Trp47 is the most distinctive residue of this site on a bacterial terminase: a broad aromatic side chain on a helix, in a largely helical surface that mixes charged and nonpolar groups. The binder is a nanobody, numbered sequentially along its chain rather than by an antibody scheme.

Target sequence: MKPPKYLKRPGRQLFRRIQAEYGITDAGGIALLVRAAECQDRLAAAWKIIDEEGEVTRDRYGNSRLHPAMALEKDARAGFLQAMKQLNLDVEPLKSPGRQGKKF

Starting nanobody: QVQLQESGGGLVQAGGSLRLSCAASGRTFSIFVMGWFRQAPGKEREFVAAISNSGSLTKYVDSVKGRFTISRDNSKNTVYLEMNSLKPEDTAVYYCGANLGSWPRAGQPDDYDYWGQGTQVTVSS

Backbone model:
Amino acid sequence: MKPPKYLKRPGRQLFRRIQAEYGITDAGGIALLVRAAECQDRLAAAWKIIDEEGEVTRDRYGNSRLHPAMALEKDARAGFLQAMKQLNLDVEPLKSPGRQGKKF
Amino acid sequence: QVQLQESGGGLVQAGGSLRLSCAASGRTFSIFVMGWFRQAPGKEREFVAAISNSGSLTKYVDSVKGRFTISRDNSKNTVYLEMNSLKPEDTAVYYCGANLGSWPRAGQPDDYDYWGQGTQVTVSS
């Protein structure tokens, strides 16, 4: 199945790879994959802005401010992870309450 | 769950080249930001290079820019580090790591959920 034409390269590549890897063909699964691909496009755009401008900006008084693209990145990443979780893919990172200090 | 295994390390003379590979097992490799880090004895693990999950974005520590190239082949579940013009200060154990979706912090080892065992790179003068 072809990805929607409005997707940019990052979203289209994600769509094709996940669909091929998991054989997603049902309408509900395709809708979730499209959502994940849309979020991937927003992530790539926000990531490029953050790489070019930094996570923190300074106003004319020297005060630090979080770059607005960080909020966009956070929202798109949350949407991406939620869509992947709803697809029931094995992608959840390991987290445990009260974990000991970091290894390495 | 992702398991990572580095290979391609070794001993090389200054000015030489090596290509490191990191093979991933497990599903959904194509959603991870991948990074290369290195650790010299008595030092903390330091960032070397990262590549976004689609491969469209890369970043490098300044000391390796122009000498090292990170790439990935999602069809082979593999990330690579081509290291050219090697210097003695590049000597370290090189680790690959996988990070779910945190590109702005791709240089921060604390944001990586999975790590390989490491491969030794030694550059003789």
């Amino acid at each position: 199945m072809k990805p929607p034409k409005y997707l940019k390269r990052p979203g289209r590549q994600l769509f094709r790879r996940i669909q091929a890897e998991y054989g997603i063909t049902d309408a509900g699964g395709i809708a979730l994959l499209v959502r994940a691909a849309e979020c991937q496009d927003r992530l790539a755009a926000a990531w490029k802005i953050i790489d070019e401008e930094g996570e923190v900006t300074r106003d004319r008084y020297g005060n630090s401010r979080l770059h607005p693209a960080m909020a966009l990145e956070k929202d798109a990443r949350a949407g991406f992870l939620q869509a992947m979780k709803q697809l029931n893919l094995d992608v959840e990172p390991l987290k445990s309450p009260g974990r000991q200090g970091k290894k390495f | 769950q992702v398991q990572l295994q580095e290979s391609g390390g070794g001993l090389v003379q200054a000015g030489g080249s090596l290509r490191l590979s990191c093979a991933a097992s497990g599903r959904t490799f194509s959603i991870f930001v991948m990074g290369w880090f290195r650790q010299a004895p008595g030092k903390e693990r330091e960032f070397v290079a990262a590549i976004s999950n689609s491969g469209s974005l890369t970043k490098y520590v300044d000391s390796v820019k122009g000498r090292f190239t990170i790439s990935r082949d999602n069809s082979k579940n593999t990330v690579y580090l081509e290291m050219n013009s090697l210097k003695p200060e590049d000597t370290a154990v090189y680790y690959c790591g996988a990070n779910l979706g945190s590109w702005p912090r791709a240089g921060q080892p604390d944001d990586y959920d999975y790590w390989g065992q490491g491969t030794q790179v030694t550059v003789s003068s």

Every structure and binding outcome here is a prediction drawn from a modelled interface, not a measurement. Each design makes one change to the reference, the best design so far. Changed residues belong to the binder, and the partners they touch belong to the target.

We begin with glycine in place of Ser52, in CDR2. The starting nanobody has no reliable placement on the target, so the serine has no known partners. Scored against the target, the variant shows a predicted loss in affinity. It too remains unplaced, leaving no contacts to explain the result.

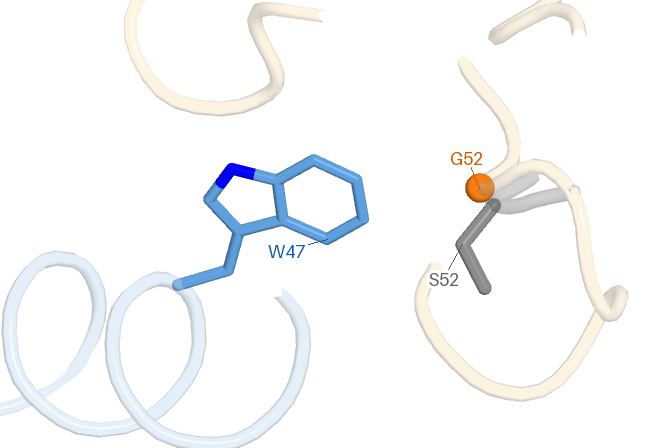
Glycine in place of Ser52, shown with target Trp47; in all close-ups the old side chain is gray, the new one orange and target residues blue. Here and below, any dashes link polar atoms that lie close in one sampled model; the discussion ignores those that don't recur across predictions.

Next comes asparagine in place of Ser30, in CDR1, again without known partners. Predicted binding deteriorates. The model still cannot settle on a position for the nanobody, so the cause is unclear.

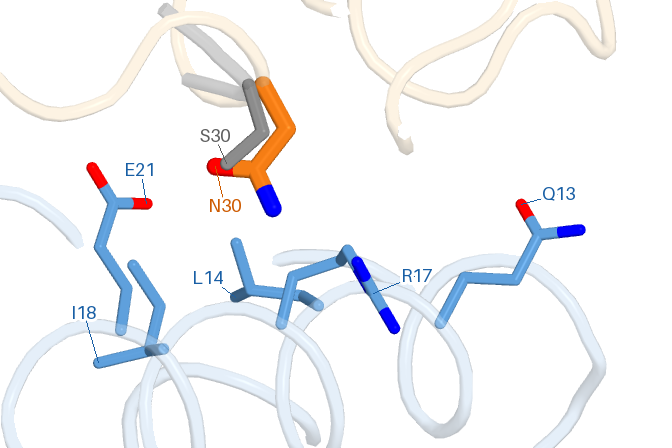
Asparagine in place of Ser30, with target Leu14, Arg17 and Glu21.

Glutamine in place of Asn53 lengthens a CDR2 side chain whose contacts are likewise undefined. Set against the reference, its computed affinity comes out behind. The placement stays uncertain and offers no explanation.

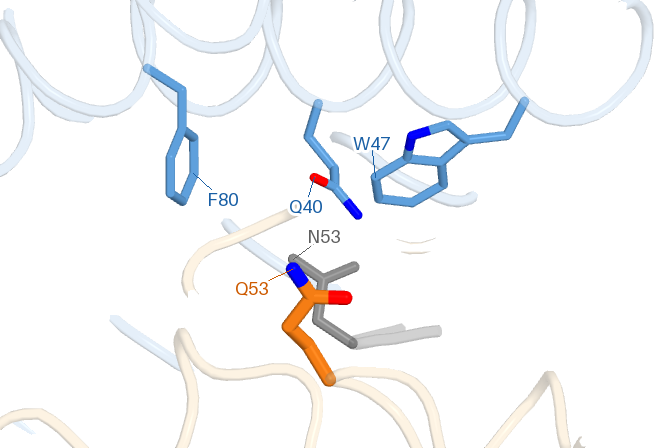
Glutamine in place of Asn53, with target Gln40, Trp47 and Phe80.

Aspartate in place of Ser56 adds a negative charge to CDR2, where the serine has no assigned partner. By the model's reckoning, this is a stronger binder than the reference. A credible pose now appears, with Asp56 grazing Arg9 and Pro10. Attraction to the positive arginine may help orient the loop, although the contact is faint. This design becomes the reference.

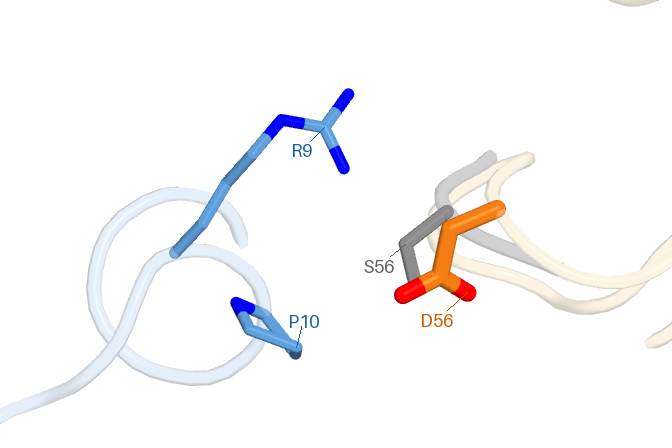
Aspartate in place of Ser56, with target Arg9 and Pro10.

Now consider phenylalanine in place of Ser30, which in this pose rests against Arg17. The change is predicted to leave the nanobody about as able to bind. The ring reaches Leu14 and Ile18 as well as Arg17, but binder Thr28 loses its contact with Tyr22. Gain and loss may cancel, and the serine stays.

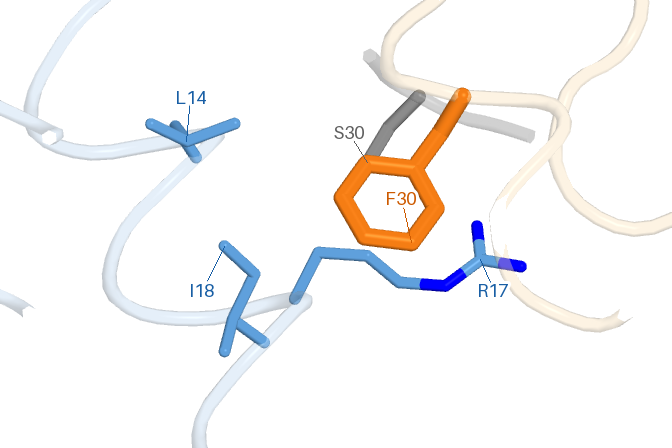
Phenylalanine in place of Ser30, with target Leu14, Arg17 and Ile18.

Threonine in place of Leu57 alters a CDR2 residue lying against Trp47 and Lys48. Modelled engagement of the target wanes sharply, and the pose is no longer dependable. Leucine probably fits the indole and the lysine's hydrocarbon stem in a way the shorter, more polar threonine cannot.

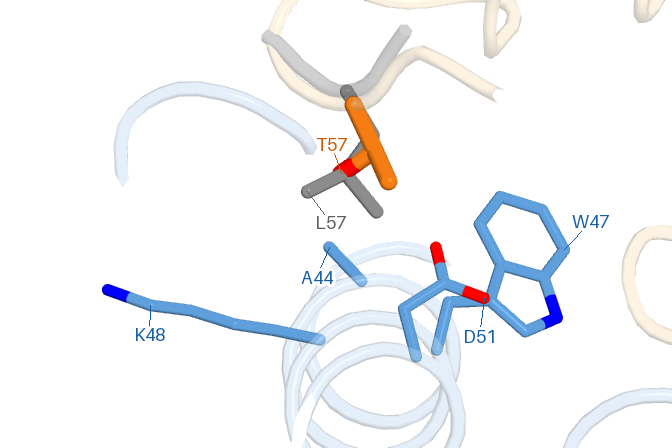
Threonine in place of Leu57, with target Trp47 and Lys48.

Arginine in place of Gly101 puts a long side chain in CDR3, where the glycine only brushes Trp47, Glu73 and Arg77. The variant scores as essentially unchanged in predicted affinity. Its backbone hydrogen-bonds to Arg77, while binder Arg27 loses its bond to the backbone of Glu21. The added side chain seems to contribute little, and we keep glycine.

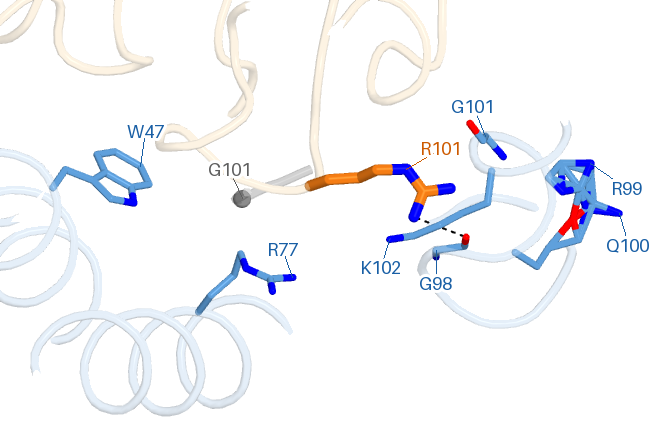
Arginine in place of Gly101, with target Trp47 and Arg77.

With methionine in place of Asn53, we change a residue that now hydrogen-bonds to Gln40 and leans on Trp47. Predicted binding deteriorates greatly, and no trustworthy pose remains. Methionine cannot reproduce the amide's hydrogen bond. Since glutamine also fell behind, albeit in an unplaced design, length may matter along with polarity.

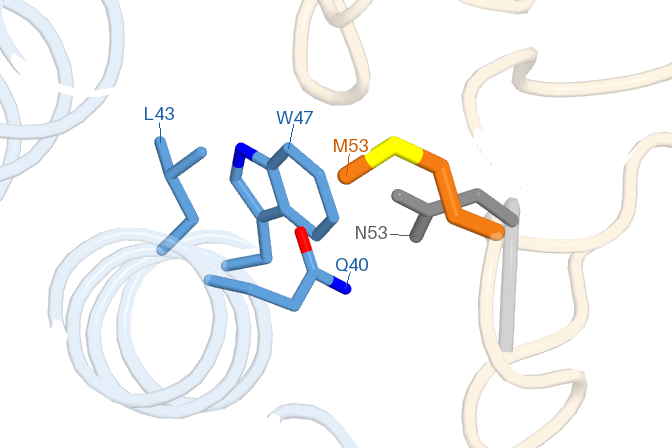
Methionine in place of Asn53, with target Gln40, Leu43 and Trp47.

Tryptophan in place of Ser30 returns us to the contact with Arg17. Its computed affinity comes out far behind the reference, and the model cannot place the nanobody with confidence. Phenylalanine was tolerated, so the larger double ring may exceed the available room.

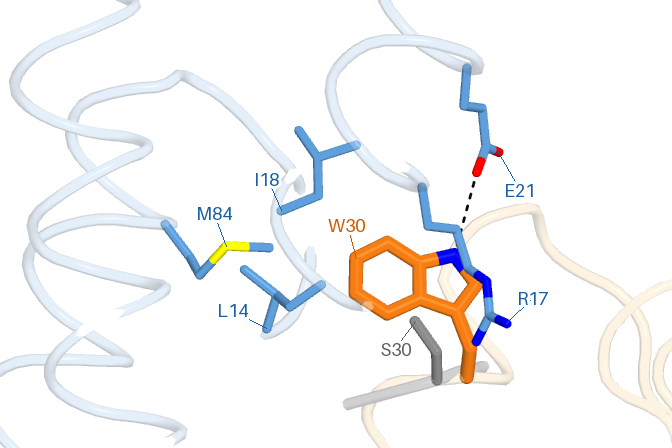
Tryptophan in place of Ser30, with target Leu14, Arg17 and Ile18.

Alanine in place of Ser54 removes a hydroxyl from a CDR2 residue that sits against Pro10. The model rates this about as good a binder as the reference. Alanine keeps the proline contact, though binder Ile31 loses touch with Met84. The hydroxyl appears dispensable, but the change is not adopted.

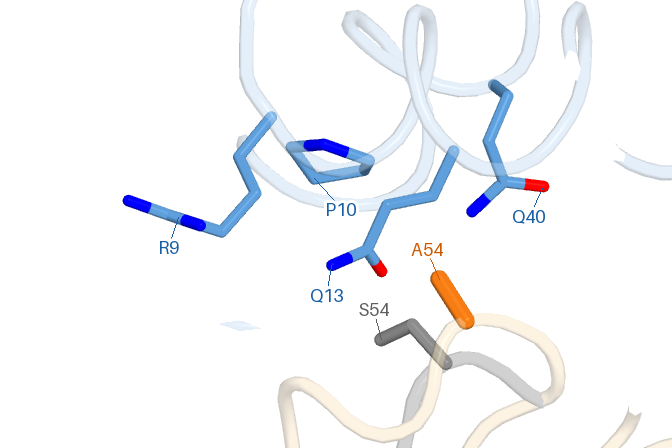
Alanine in place of Ser54, with target Arg9 and Pro10.

Tyrosine in place of Leu57 revisits the contact with Trp47 and Lys48. The change is expected to leave the nanobody much less able to bind. A well-defined pose disappears. With both a smaller and a larger replacement faring badly, this spot seems to call for leucine's shape and nonpolar character.

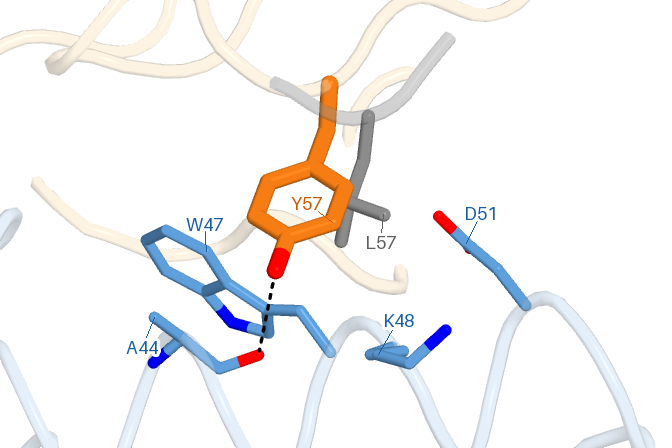
Tyrosine in place of Leu57, with target Trp47 and Lys48.

Take phenylalanine in place of Thr28, a CDR1 residue that touches Tyr22 and hydrogen-bonds through its backbone to Glu21. Predicted engagement falls steeply, and the placement becomes unreliable. A backbone bond can in principle survive a substitution, but the ring may crowd the loop out of position.

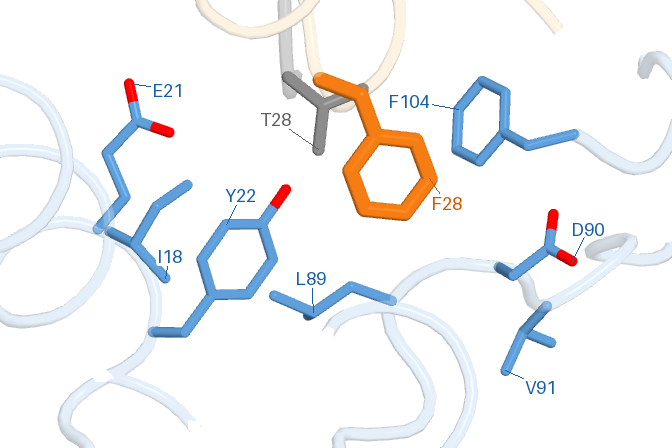
Phenylalanine in place of Thr28, with target Glu21, Tyr22 and Val91.

Leucine in place of Pro104 changes a CDR3 residue nestled against Trp47, Ile50 and Glu73. Scored against the target, it gives a predicted gain in affinity. Leucine retains those partners and adds Met70, although binder Arg27 loses its bond to the Glu21 backbone. The longer side chain probably covers this mostly nonpolar patch more fully. The reference now carries Asp56 and Leu104.

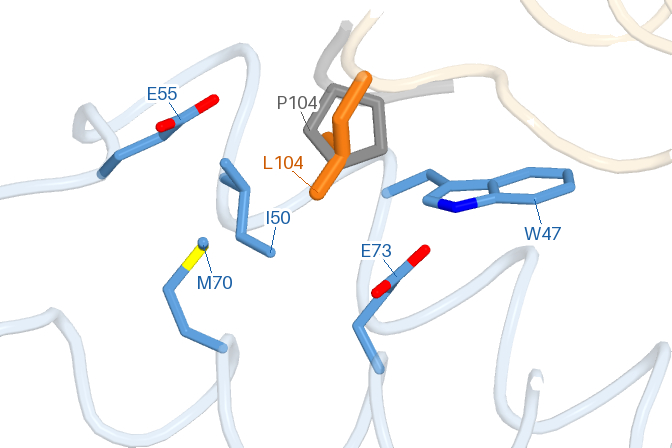
Leucine in place of Pro104, with target Trp47, Ile50, Met70 and Glu73.

Phenylalanine in place of Asn53 again replaces the hydrogen-bond partner of Gln40. Binding is predicted to deteriorate. The ring lies against Gln40, Leu43 and Trp47, and the backbone of binder Ser54 gains a bond to Arg9. However, binder Gln1, Arg27 and Ser30 lose contacts with Asp90, Tyr22 and Arg17, respectively. The extra packing apparently cannot repay the missing hydrogen bond and these wider losses.

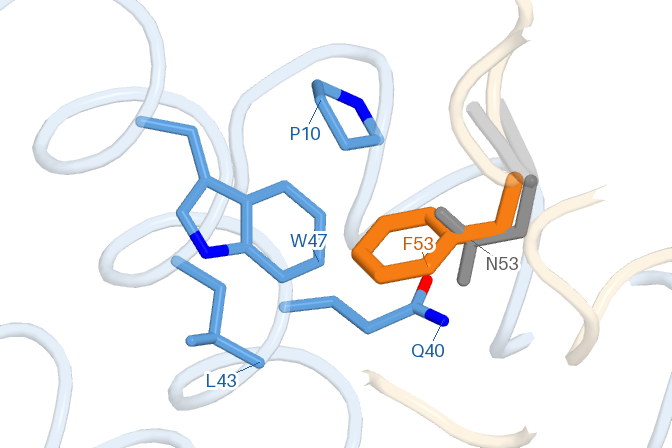
Phenylalanine in place of Asn53, with target Gln40, Leu43 and Trp47.

Threonine in place of Leu100 shortens a CDR3 side chain in contact with Leu81 and Val91. Its computed affinity comes out roughly even with the reference. Threonine only skims Leu81, and the backbone of binder Gln1 loses its bond to Asp90. The contacts do not explain why this costs so little. Leucine is retained.

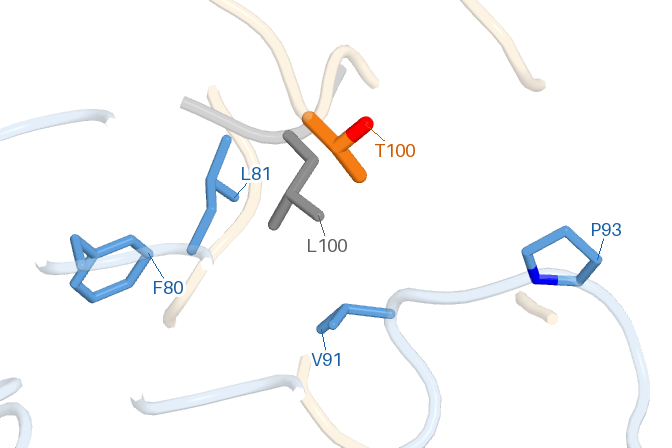
Threonine in place of Leu100, with target Leu81 and Val91.

Tyrosine in place of Ser30 puts another ring where serine meets Arg17. By the model's reckoning, it binds about as well as the reference. Tyrosine spreads across Leu14, Arg17, Ile18 and Glu21, hydrogen-bonding to the last. Binder Arg27 gains contact with Glu21, but binder Thr28 loses its backbone bond to it. As with phenylalanine, gains here seem offset at Thr28, and serine stays.

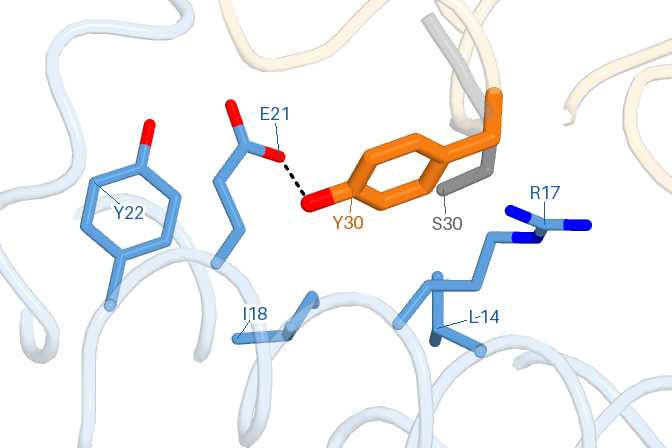
Tyrosine in place of Ser30, with target Leu14, Arg17, Ile18 and Glu21.

Leucine in place of Asp110 removes a charge from a CDR3 position with no lasting target contact. The nanobody is expected to remain about as able to bind. Leucine finds no stable partner either, which probably explains the indifference. The reference stands.

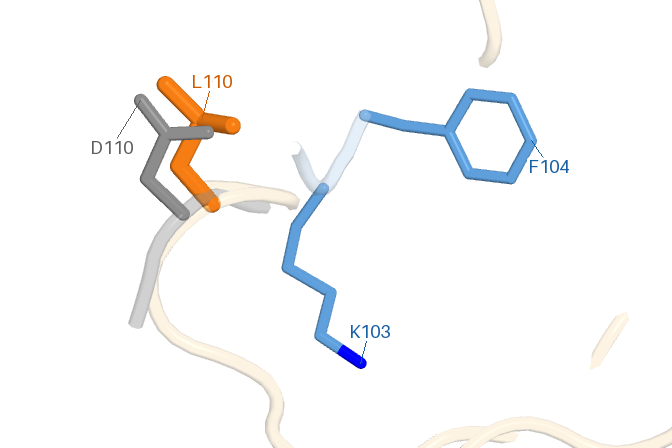
Leucine in place of Asp110, with target Lys103 and Phe104.

Threonine in place of Ser52 adds a methyl group to a residue with no consistent target partner. Modelled engagement intensifies. Thr52 now meets Trp47, and binder Gln1 gains a backbone-to-backbone hydrogen bond with Asp90. The methyl plausibly fills a gap beside the indole, which glycine, tried in the unplaced starting design, could not do. Thr52 joins the reference.

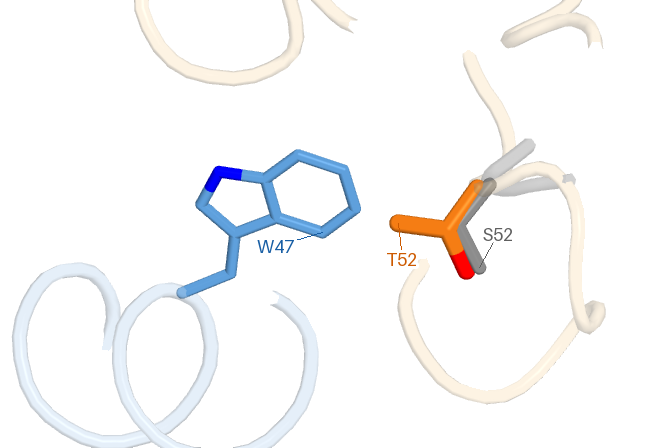
Threonine in place of Ser52, with target Trp47.

Threonine in place of Asp56 changes a residue that by now forms a salt bridge with Arg9. The variant shows a predicted loss in affinity. Threonine holds no lasting contact and the pose shifts: binder Ile31 leaves Leu14 and Ile18, and binder Gln1 loses a backbone bond to Asp90. Since neutral serine also trailed aspartate, the charge likely anchors the pose. Asp56 stays.

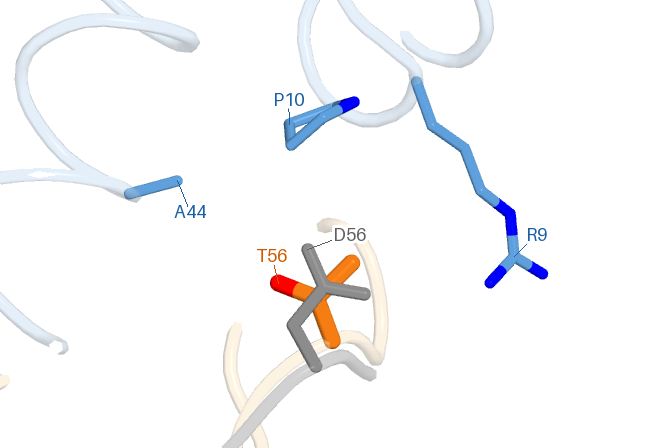
Threonine in place of Asp56, with target Arg9 and Pro10.

The best design overall therefore combines Thr52, Asp56 and Leu104. It is predicted to bind far better than the starting nanobody, though its modelled interface is only moderately certain.

Final nanobody: QVQLQESGGGLVQAGGSLRLSCAASGRTFSIFVMGWFRQAPGKEREFVAAITNSGDLTKYVDSVKGRFTISRDNSKNTVYLEMNSLKPEDTAVYYCGANLGSWLRAGQPDDYDYWGQGTQVTVSS

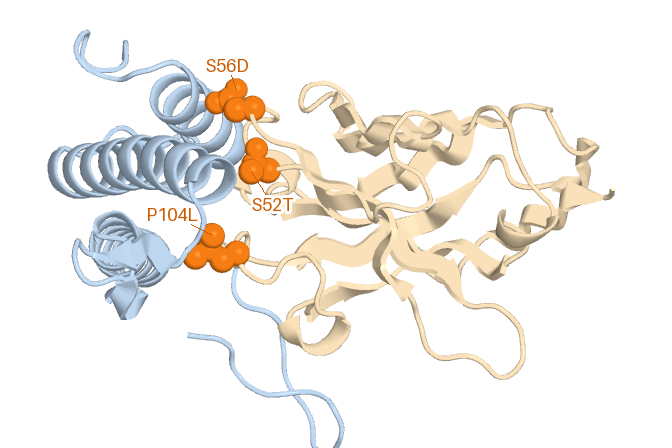
The final complex, with the target pale blue, the binder pale orange and the side chains that differ from the start as orange spheres.

What do the predictions favor against this target? First, they favor a close, largely nonpolar fit around its Trp47. The binder supplies threonine at 52, leucine at 57, and leucine at 104, which extends to the target's Ile50 and Met70. Binder Trp103, never varied, also lies against Trp47 and hydrogen-bonds to Asp51. Second, they favor specific polar partners: aspartate at 56 for the target's Arg9, and asparagine at 53 for its Gln40. In CDR1, compact Thr28 suits the target's Tyr22, while Ile31, also untested, covers Leu14, Ile18 and Val91.

The predictions discourage losing the charge at binder position 56, lengthening Asn53 or making it nonpolar, and exchanging Leu57 for threonine or tyrosine. They also argue against glycine at 52, phenylalanine at 28, and tryptophan or asparagine at 30. Positions 54, 100, 101 and 110 tolerate the changes tried, as does 30 with a single aromatic ring, but none of these brings a clear predicted gain. Added contacts seem worthwhile only when they outweigh what they disturb.